User: Which surface of the target does the binder cover? The target is UPF0102 protein BIU90_06635 from Actinomycetes.

Target sequence: MGRAEIGQRGEDIATAWLERHGFTVIDRNWRCARGEVDIVARTAEAIVFVEVKTRTGTSAGHPLEAITRSKLRRLRHLVPAWFTAHPEHGAALIRIDAVAVHLVGSRTVVEHVAAVA

Starting binder, a 68-residue minibinder: MTEEQEKFIEALREAFRELGLDRKNFDSDEYMEALAYVLEKKVEGDIIDLSFESLEEREEFKREIAER

Structure prediction before any mutation:
Amino acid sequence: MGRAEIGQRGEDIATAWLERHGFTVIDRNWRCARGEVDIVARTAEAIVFVEVKTRTGTSAGHPLEAITRSKLRRLRHLVPAWFTAHPEHGAALIRIDAVAVHLVGSRTVVEHVAAVA
Amino acid sequence: MTEEQEKFIEALREAFRELGLDRKNFDSDEYMEALAYVLEKKVEGDIIDLSFESLEEREEFKREIAER
């Protein structure tokens, strides 16, 4: 399985996980001139911008350790652009979460961490 | 921690023991090796779900592996 297919599978799994855990997924792979957001979801309390990282087997590093302060800062710069494109959500609180998806054969570990930034 | 998280910690401790890894001093690669072991050897079903309310809670979970 190639890197792009692994990433897509990880995002599919993260989406399903979020929906099972009380999130409503609004957008996937939303892009603008400033970058990309993997998943945008909503809870009763917030619009949640979700970074998804996927790893297979014993690949280098833990998925959550790949999320850096500078990357989280870039995600925050995308937030105003997203709200400009989705004015119906303009008063919502925001949150940034991370989801790590680890694929081991046919099995999966999902780690979700709220409010990473 | 949740009941599911507690069950998972016990399984990870067994994985560390069986793999010969030091549960009191491990790096990210060793943690992932133990996770893979648990998935293949100890857990029925296709998905294990862990949810943490903060990065601090996740670090506490990892510390619990060492403590018990």
């Amino acid at each position: 399985m190639g890197r792009a297919e692994i990433g897509q599978r990880g995002e599919d799994i993260a989406t399903a996980w979020l929906e099972r855990h009380g999130f409503t997924v609004i957008d996937r792979n939303w892009r603008c001139a400033r970058g990309e957001v993997d998943i945008v979801a909503r809870t009763a309390e917030a619009i949640v911008f979700v970074e998804v990282k996927t790893r297979t087997g014993t690949s280098a590093g833990h998925p959550l350790e790949a999320i850096t302060r500078s990357k989280l800062r870039r995600l925050r710069h995308l937030v105003p652009a997203w709200f400009t494109a989705h004015p119906e959500h303009g008063a919502a609180l925001i949150r940034i979460d991370a989801v790590a998806v680890h694929l081991v054969g046919s099995r999966t570990v999902v780690e979700h961490v709220a409010a990473v930034a | 921690m949740t009941e599911e998280q507690e069950k998972f910690i016990e399984a990870l401790r067994e994985a560390f023991r069986e793999l010969g890894l030091d549960r009191k001093n491990f790096d990210s690669d060793e943690y992932m090796e133990a996770l893979a072991y648990v998935l293949e050897k100890k857990v029925e079903g296709d998905i294990i779900d862990l949810s943490f309310e903060s990065l601090e809670e996740r670090e506490e979970f990892k510390r619990e592996i060492a403590e018990r």

Model: The site takes in the target's last two strands and nearby loops and helices, though the starting design has no reliable placement there. All structures and outcomes here come from computational prediction, and none is measured.

User: What do L50->F, in the binder's strand, and R58->G, in its third helix, do?

Model: The predicted effect is negative. Neither this mutant nor the start docks convincingly, so contacts cannot say why.

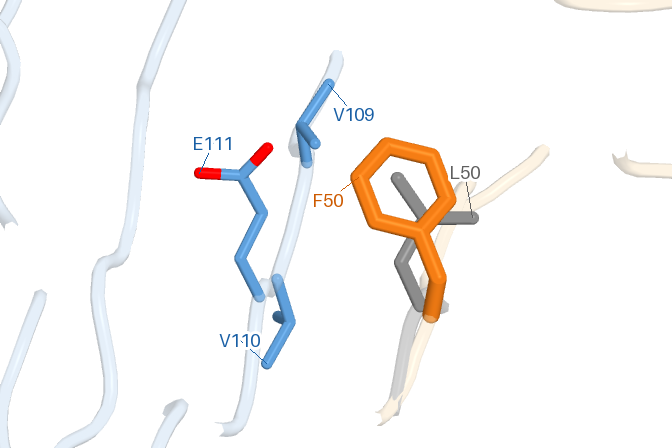
L50->F near target V109, V110 and E111, with the old side chain gray, the new one orange and target residues blue. In every panel, a dashed line is a polar contact in that particular model; the description keeps to bonds found in a majority of the models.

User: How about G45->H, in a loop?

Model: The prediction is essentially unchanged. The placement stays uncertain, and the start remains the running best.

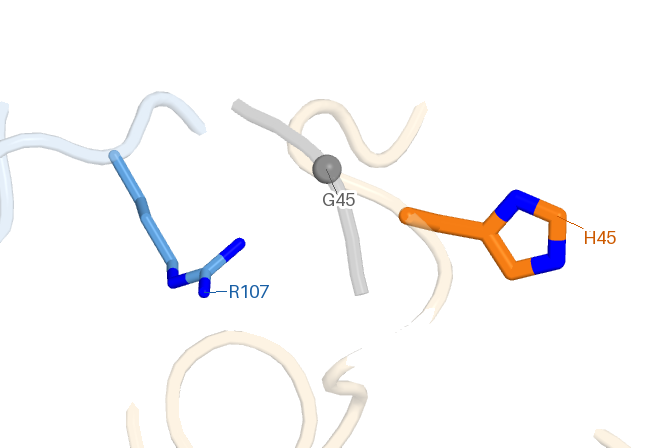
G45->H near target R107.

User: And L39->A, in the second helix?

Model: Here the predicted effect is positive. The binder now settles into a pose, with A39 grazing target R107. A smaller side chain may let the helix sit more easily. This becomes the running best.

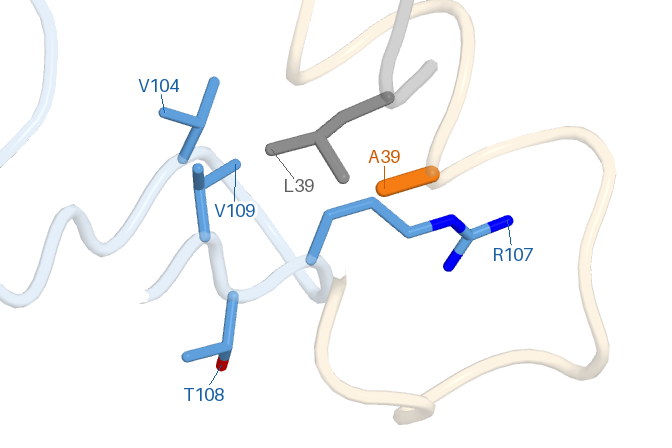
L39->A near target V104, R107 and V109.

User: What about A39->T, the loop changes E44->K and E53->M, and F52->Y in the strand?

Model: The predicted effect is strongly negative. No dependable pose remains. Previously E44 lay against target S106, while F52 made backbone hydrogen bonds with target H112 and A114 and packed against V113. No single change can be blamed.

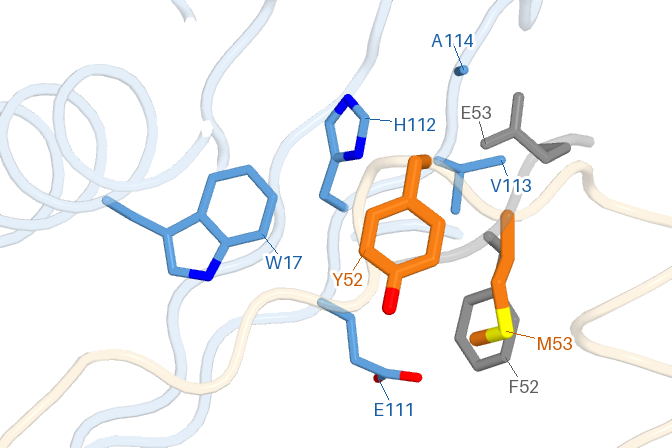
F52->Y and E53->M near target H112, V113 and A114.

User: Take E33->A in the second helix with D49->E in the strand.

Model: Their predicted effect is positive, giving a new running best. E49 keeps aspartate's hydrogen bond and packing with target W17, adding a hydrogen bond to target H21 and a salt bridge to R20. Glutamate's extra reach plausibly helps, but A33 also newly brushes target T58 and binder M32 meets target P63, so the credit is uncertain.

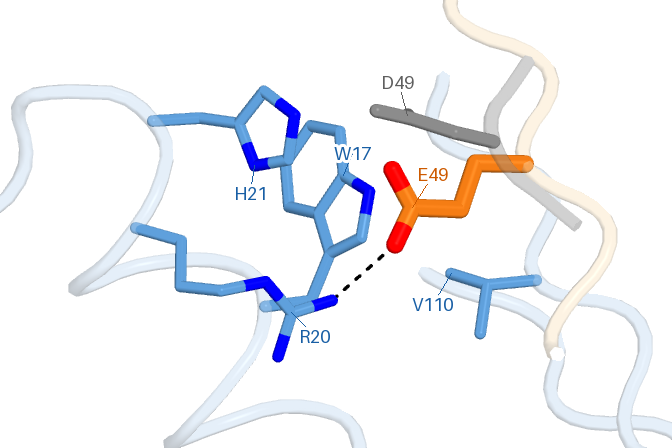
D49->E near target W17, R20 and H21.

User: What happens with E40->I, in the second helix, and E44->M?

Model: This pair has a negative predicted effect. I40 rests on target V104 as glutamate did, but M44 gives up the packing against target S106 and R107. Binder K42 also loses its backbone hydrogen bond to R107, suggesting a looser hold on that turn.

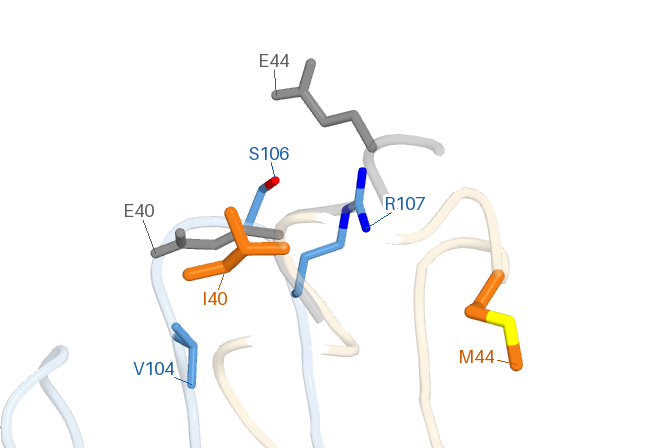
E40->I and E44->M near target V104, S106 and R107.

User: And D46->E, in the loop before the strand?

Model: The predicted effect is neutral. Either acid only skims target R107 and T108, and the running best stands.

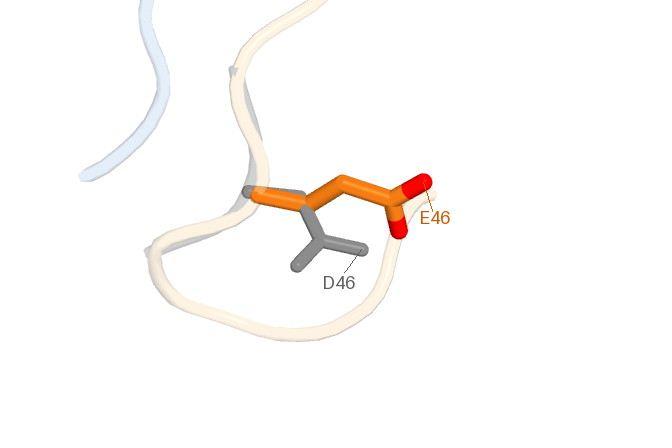
D46->E, with no target residue close enough to draw.

User: What does A39->L do?

Model: It is negative in the prediction. Leucine adds packing against target V104 and V109, but binder A36 loses target V104, M32 loses target P63, and K42 loses its bond to target R107. The bulk seems to displace neighbouring contacts.

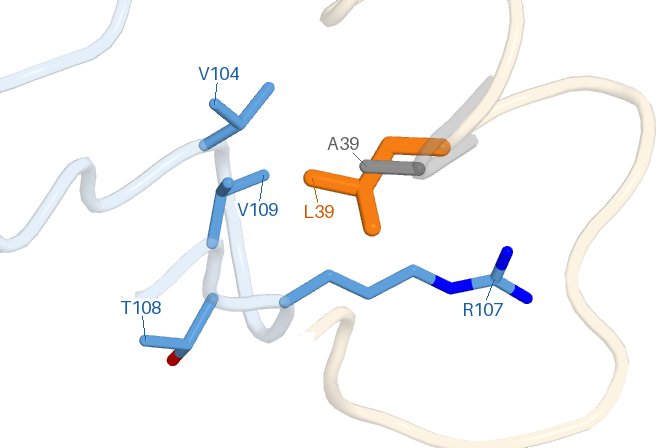
A39->L near target V104, R107 and V109.

User: How do E49->D and L50->Y fare?

Model: A large negative effect is predicted. D49 keeps target W17 but loses R20 and H21. Y50 retains the backbone bonds to target V110 and H112 without leucine's packing on E111. Either loss could matter.

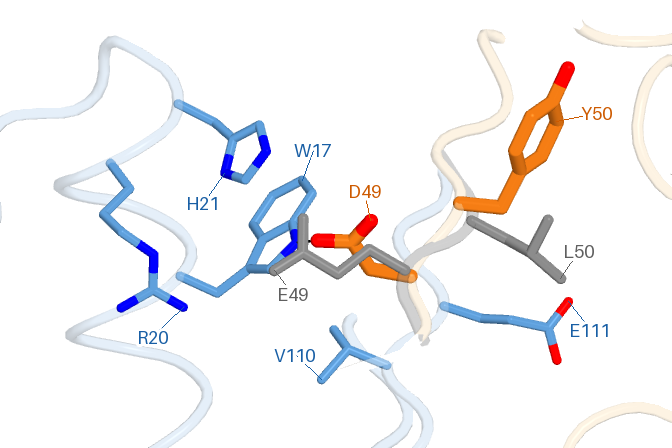
E49->D and L50->Y near target W17, R20 and E111.

User: What about D29->T, in the second helix, with S54->P, just past the strand?

Model: The predicted effect is sharply negative. A credible pose disappears, though D29 only grazed target A60 and G61, and S54 target V113 and A114. Proline may strain the backbone, but these light contacts explain little.

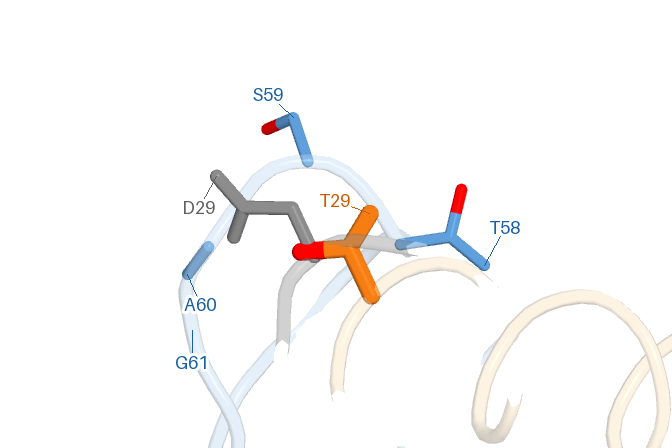
D29->T near target S59, A60 and G61.

User: And E44->L with E49->D?

Model: Together they have a negative predicted effect. L44 leaves target S106 and R107, as methionine did. D49 holds the salt bridge to target R20 this time but loses H21. Binder D46 gains a salt bridge with target R107, while K42's like charge moves close to that arginine.

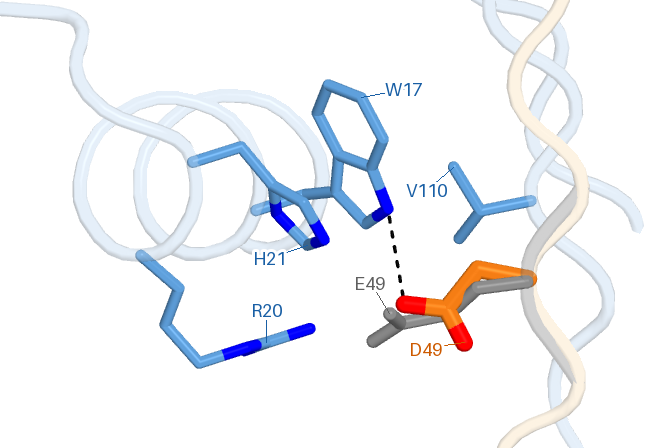
E49->D near target W17, R20 and H21.

User: What does A36->F do in the second helix?

Model: Its predicted effect is neutral. Alanine touched only target V104, whereas the ring also reaches T58, H102, R107 and V109. Binder M32 loses target P63 and K42 its bond to target R107, perhaps cancelling the gain. The running best stays.

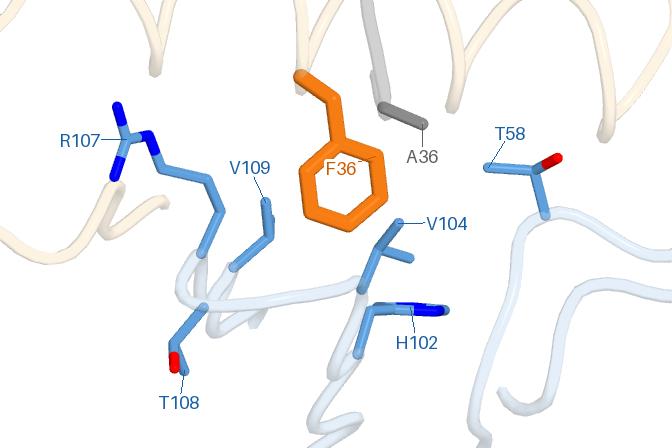
A36->F near target H102, V104 and V109.

User: Suppose A36->F comes with S28->E and M32->V, in the same helix, and G45->A.

Model: The predicted effect is strongly positive, and this mutant becomes the running best. F36 now spreads over target H102, L103, V104, R107, T108 and V109. V32 keeps target H102 while releasing H62 and P63. E28 packs on target H62, trading serine's hydrogen bond to target E65 for an unfavorable pairing of like charges.

In the loop, A45 gains a backbone hydrogen bond to target R107, and binder D46 pairs its backbone with target T108. Since F36 alone was neutral, its companions matter. The smaller V32 may help the ring settle, but no mutant isolates that.

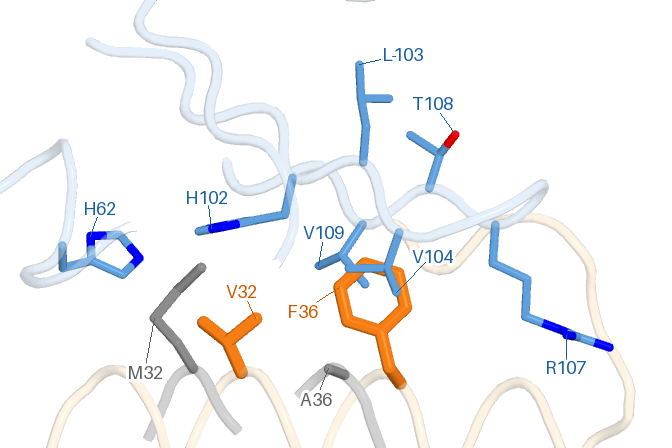
A36->F and M32->V near target H102, V104 and V109.

User: What about F16->K in the first helix, A45->N, E49->D, and L55->E in the third helix?

Model: The prediction shows a large negative effect. N45 loses the backbone bond to target R107, and D49 the salt bridge to target R20. L55 covered target V113 and V116, a greasy patch that charged E55 hardly reaches. Position 16 makes no lasting target contact either way, so any harm there would be indirect.

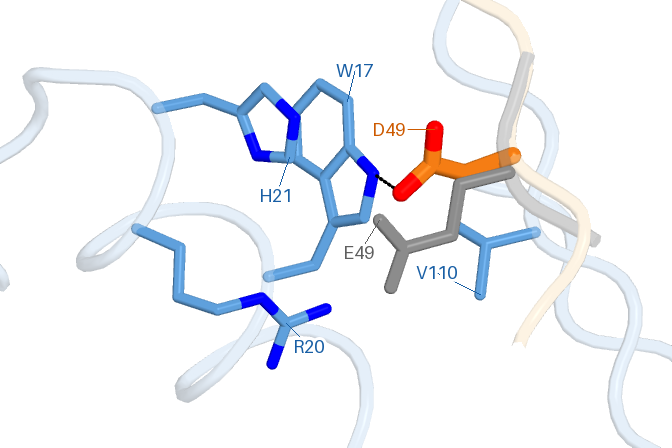
E49->D near target W17, R20 and H21.

User: How does A39->L fare on this running best?

Model: This time the predicted effect is neutral. Leucine packs against target R107, which alanine only brushed, and binder D29 and V32 meet target T58. The cost of bulk here apparently depends on the surrounding residues. A39 stays.

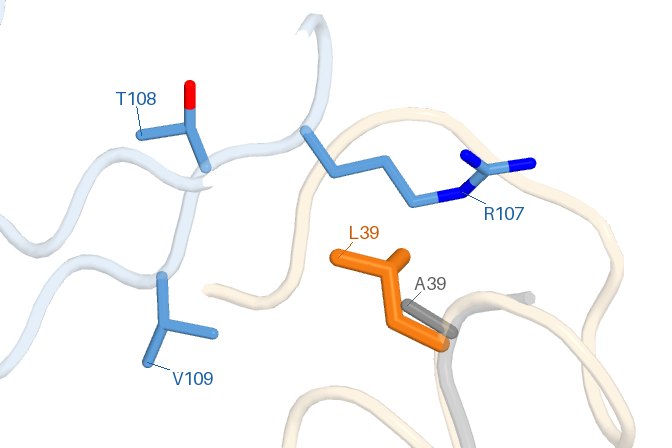
A39->L near target R107, T108 and V109.

User: And L50->N with F52->N?

Model: Their predicted effect is heavily negative. The binder no longer docks reliably. These residues paired their backbones with target V110, H112 and A114, and L50 packed on target E111. Asparagine is polar and a poor strand former, so it may undermine that pairing.

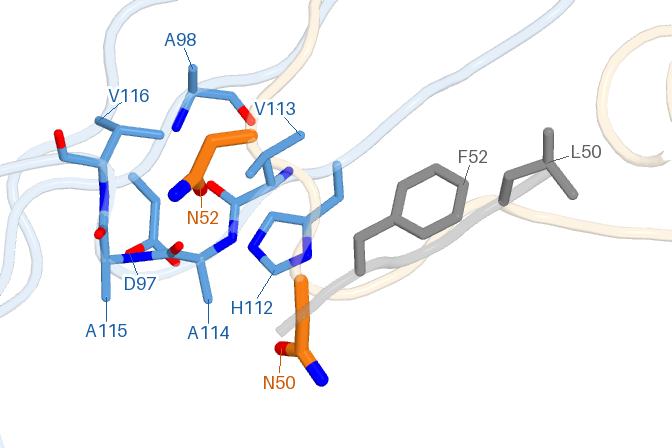
L50->N and F52->N near target H112, V113 and A114.

User: What do E4->Y and R13->A do in the first helix?

Model: The predicted effect is negative. Neither position steadily touches the target before or after, so the contacts leave this unexplained.

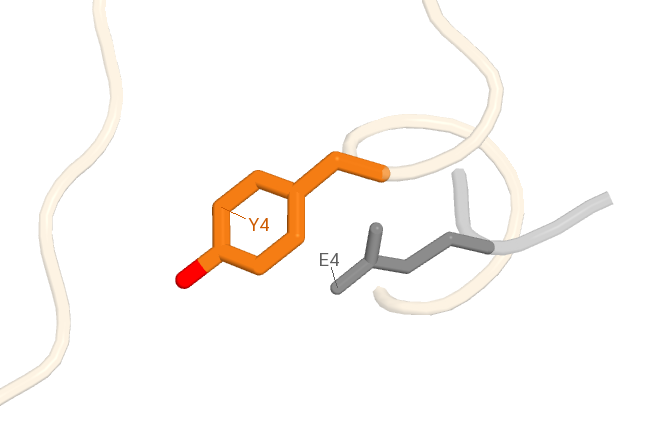
E4->Y, with no target residue close enough to draw.

User: How about L35->V in the second helix and I48->L in the strand?

Model: For this pair, the predicted effect is strongly negative. V35 still touches target V109, and L48 keeps the backbone bonds to target T108 and V110 while also meeting V109. However, binder F36 slides off target R107, T108 and V109 toward T56, G57 and T58. These modest changes may reshape the packing that positions the ring.

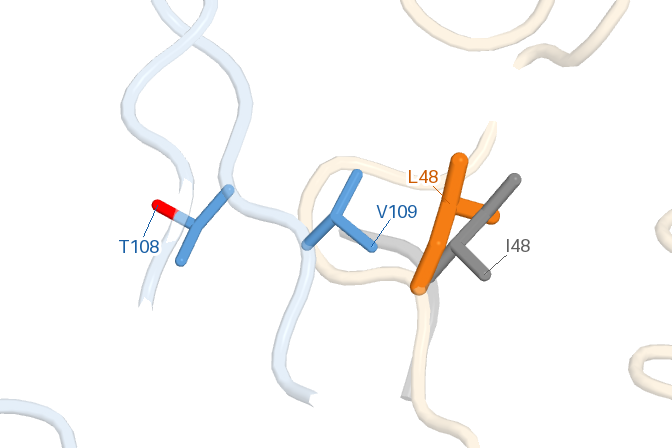
I48->L near target T108 and V109.

User: And D29->S and Y31->V in the second helix, with E49->N and L55->F?

Model: A large negative effect is predicted, with no trustworthy pose. Y31 had hydrogen-bonded to target E111, which valine's side chain cannot do, and asparagine lacks the charge for E49's salt bridge to target R20. D29 only skimmed the target, while L55 packed on target V113 and V116. Their shares cannot be separated.

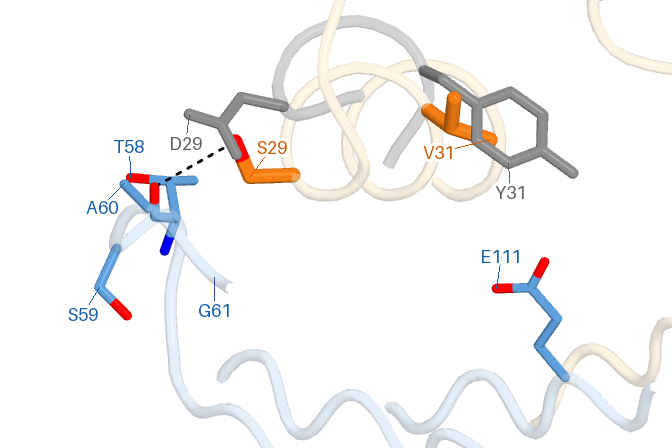
D29->S and Y31->V near target A60, G61 and E111.

User: Which design is best overall, and what does this target want?

Model: The best carries S28->E, M32->V, E33->A, A36->F, L39->A, G45->A and D49->E. It has a confidently modelled interface and is predicted to be far better than the start.

Final sequence: MTEEQEKFIEALREAFRELGLDRKNFDEDEYVAALFYVAEKKVEADIIELSFESLEEREEFKREIAER

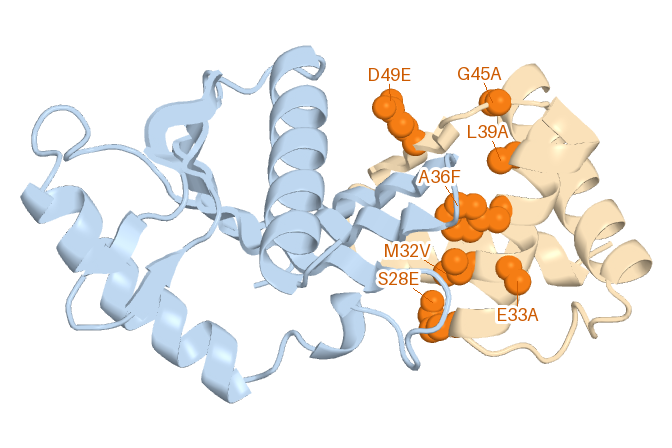
The whole final complex, with the target pale blue, the binder pale orange and side chains that differ from the start as orange spheres.

The predictions favor a binder that pairs with the target's last strand, through backbone bonds from binder D46, I48, L50 and F52 to target T108, V110, H112 and A114. Along it, they favor hydrophobic residues at 48, 50 and 52, a glutamate at 49 reaching target W17 and R20, and leucine at 55 over target V113 and V116.

On the second helix, they favor an aromatic F36 across target H102, V104 and V109, accompanied by V32 and L35, with alanine at 39 and A45 in the following loop. Target E111 takes a hydrogen bond from binder Y31 and a salt bridge from binder R58.

Mutants fare worse with asparagines in the strand, hydrophobic residues at 44, proline at 54, charge at 55 or a return to aspartate at 49. Each came with other changes, so these are tentative things to avoid.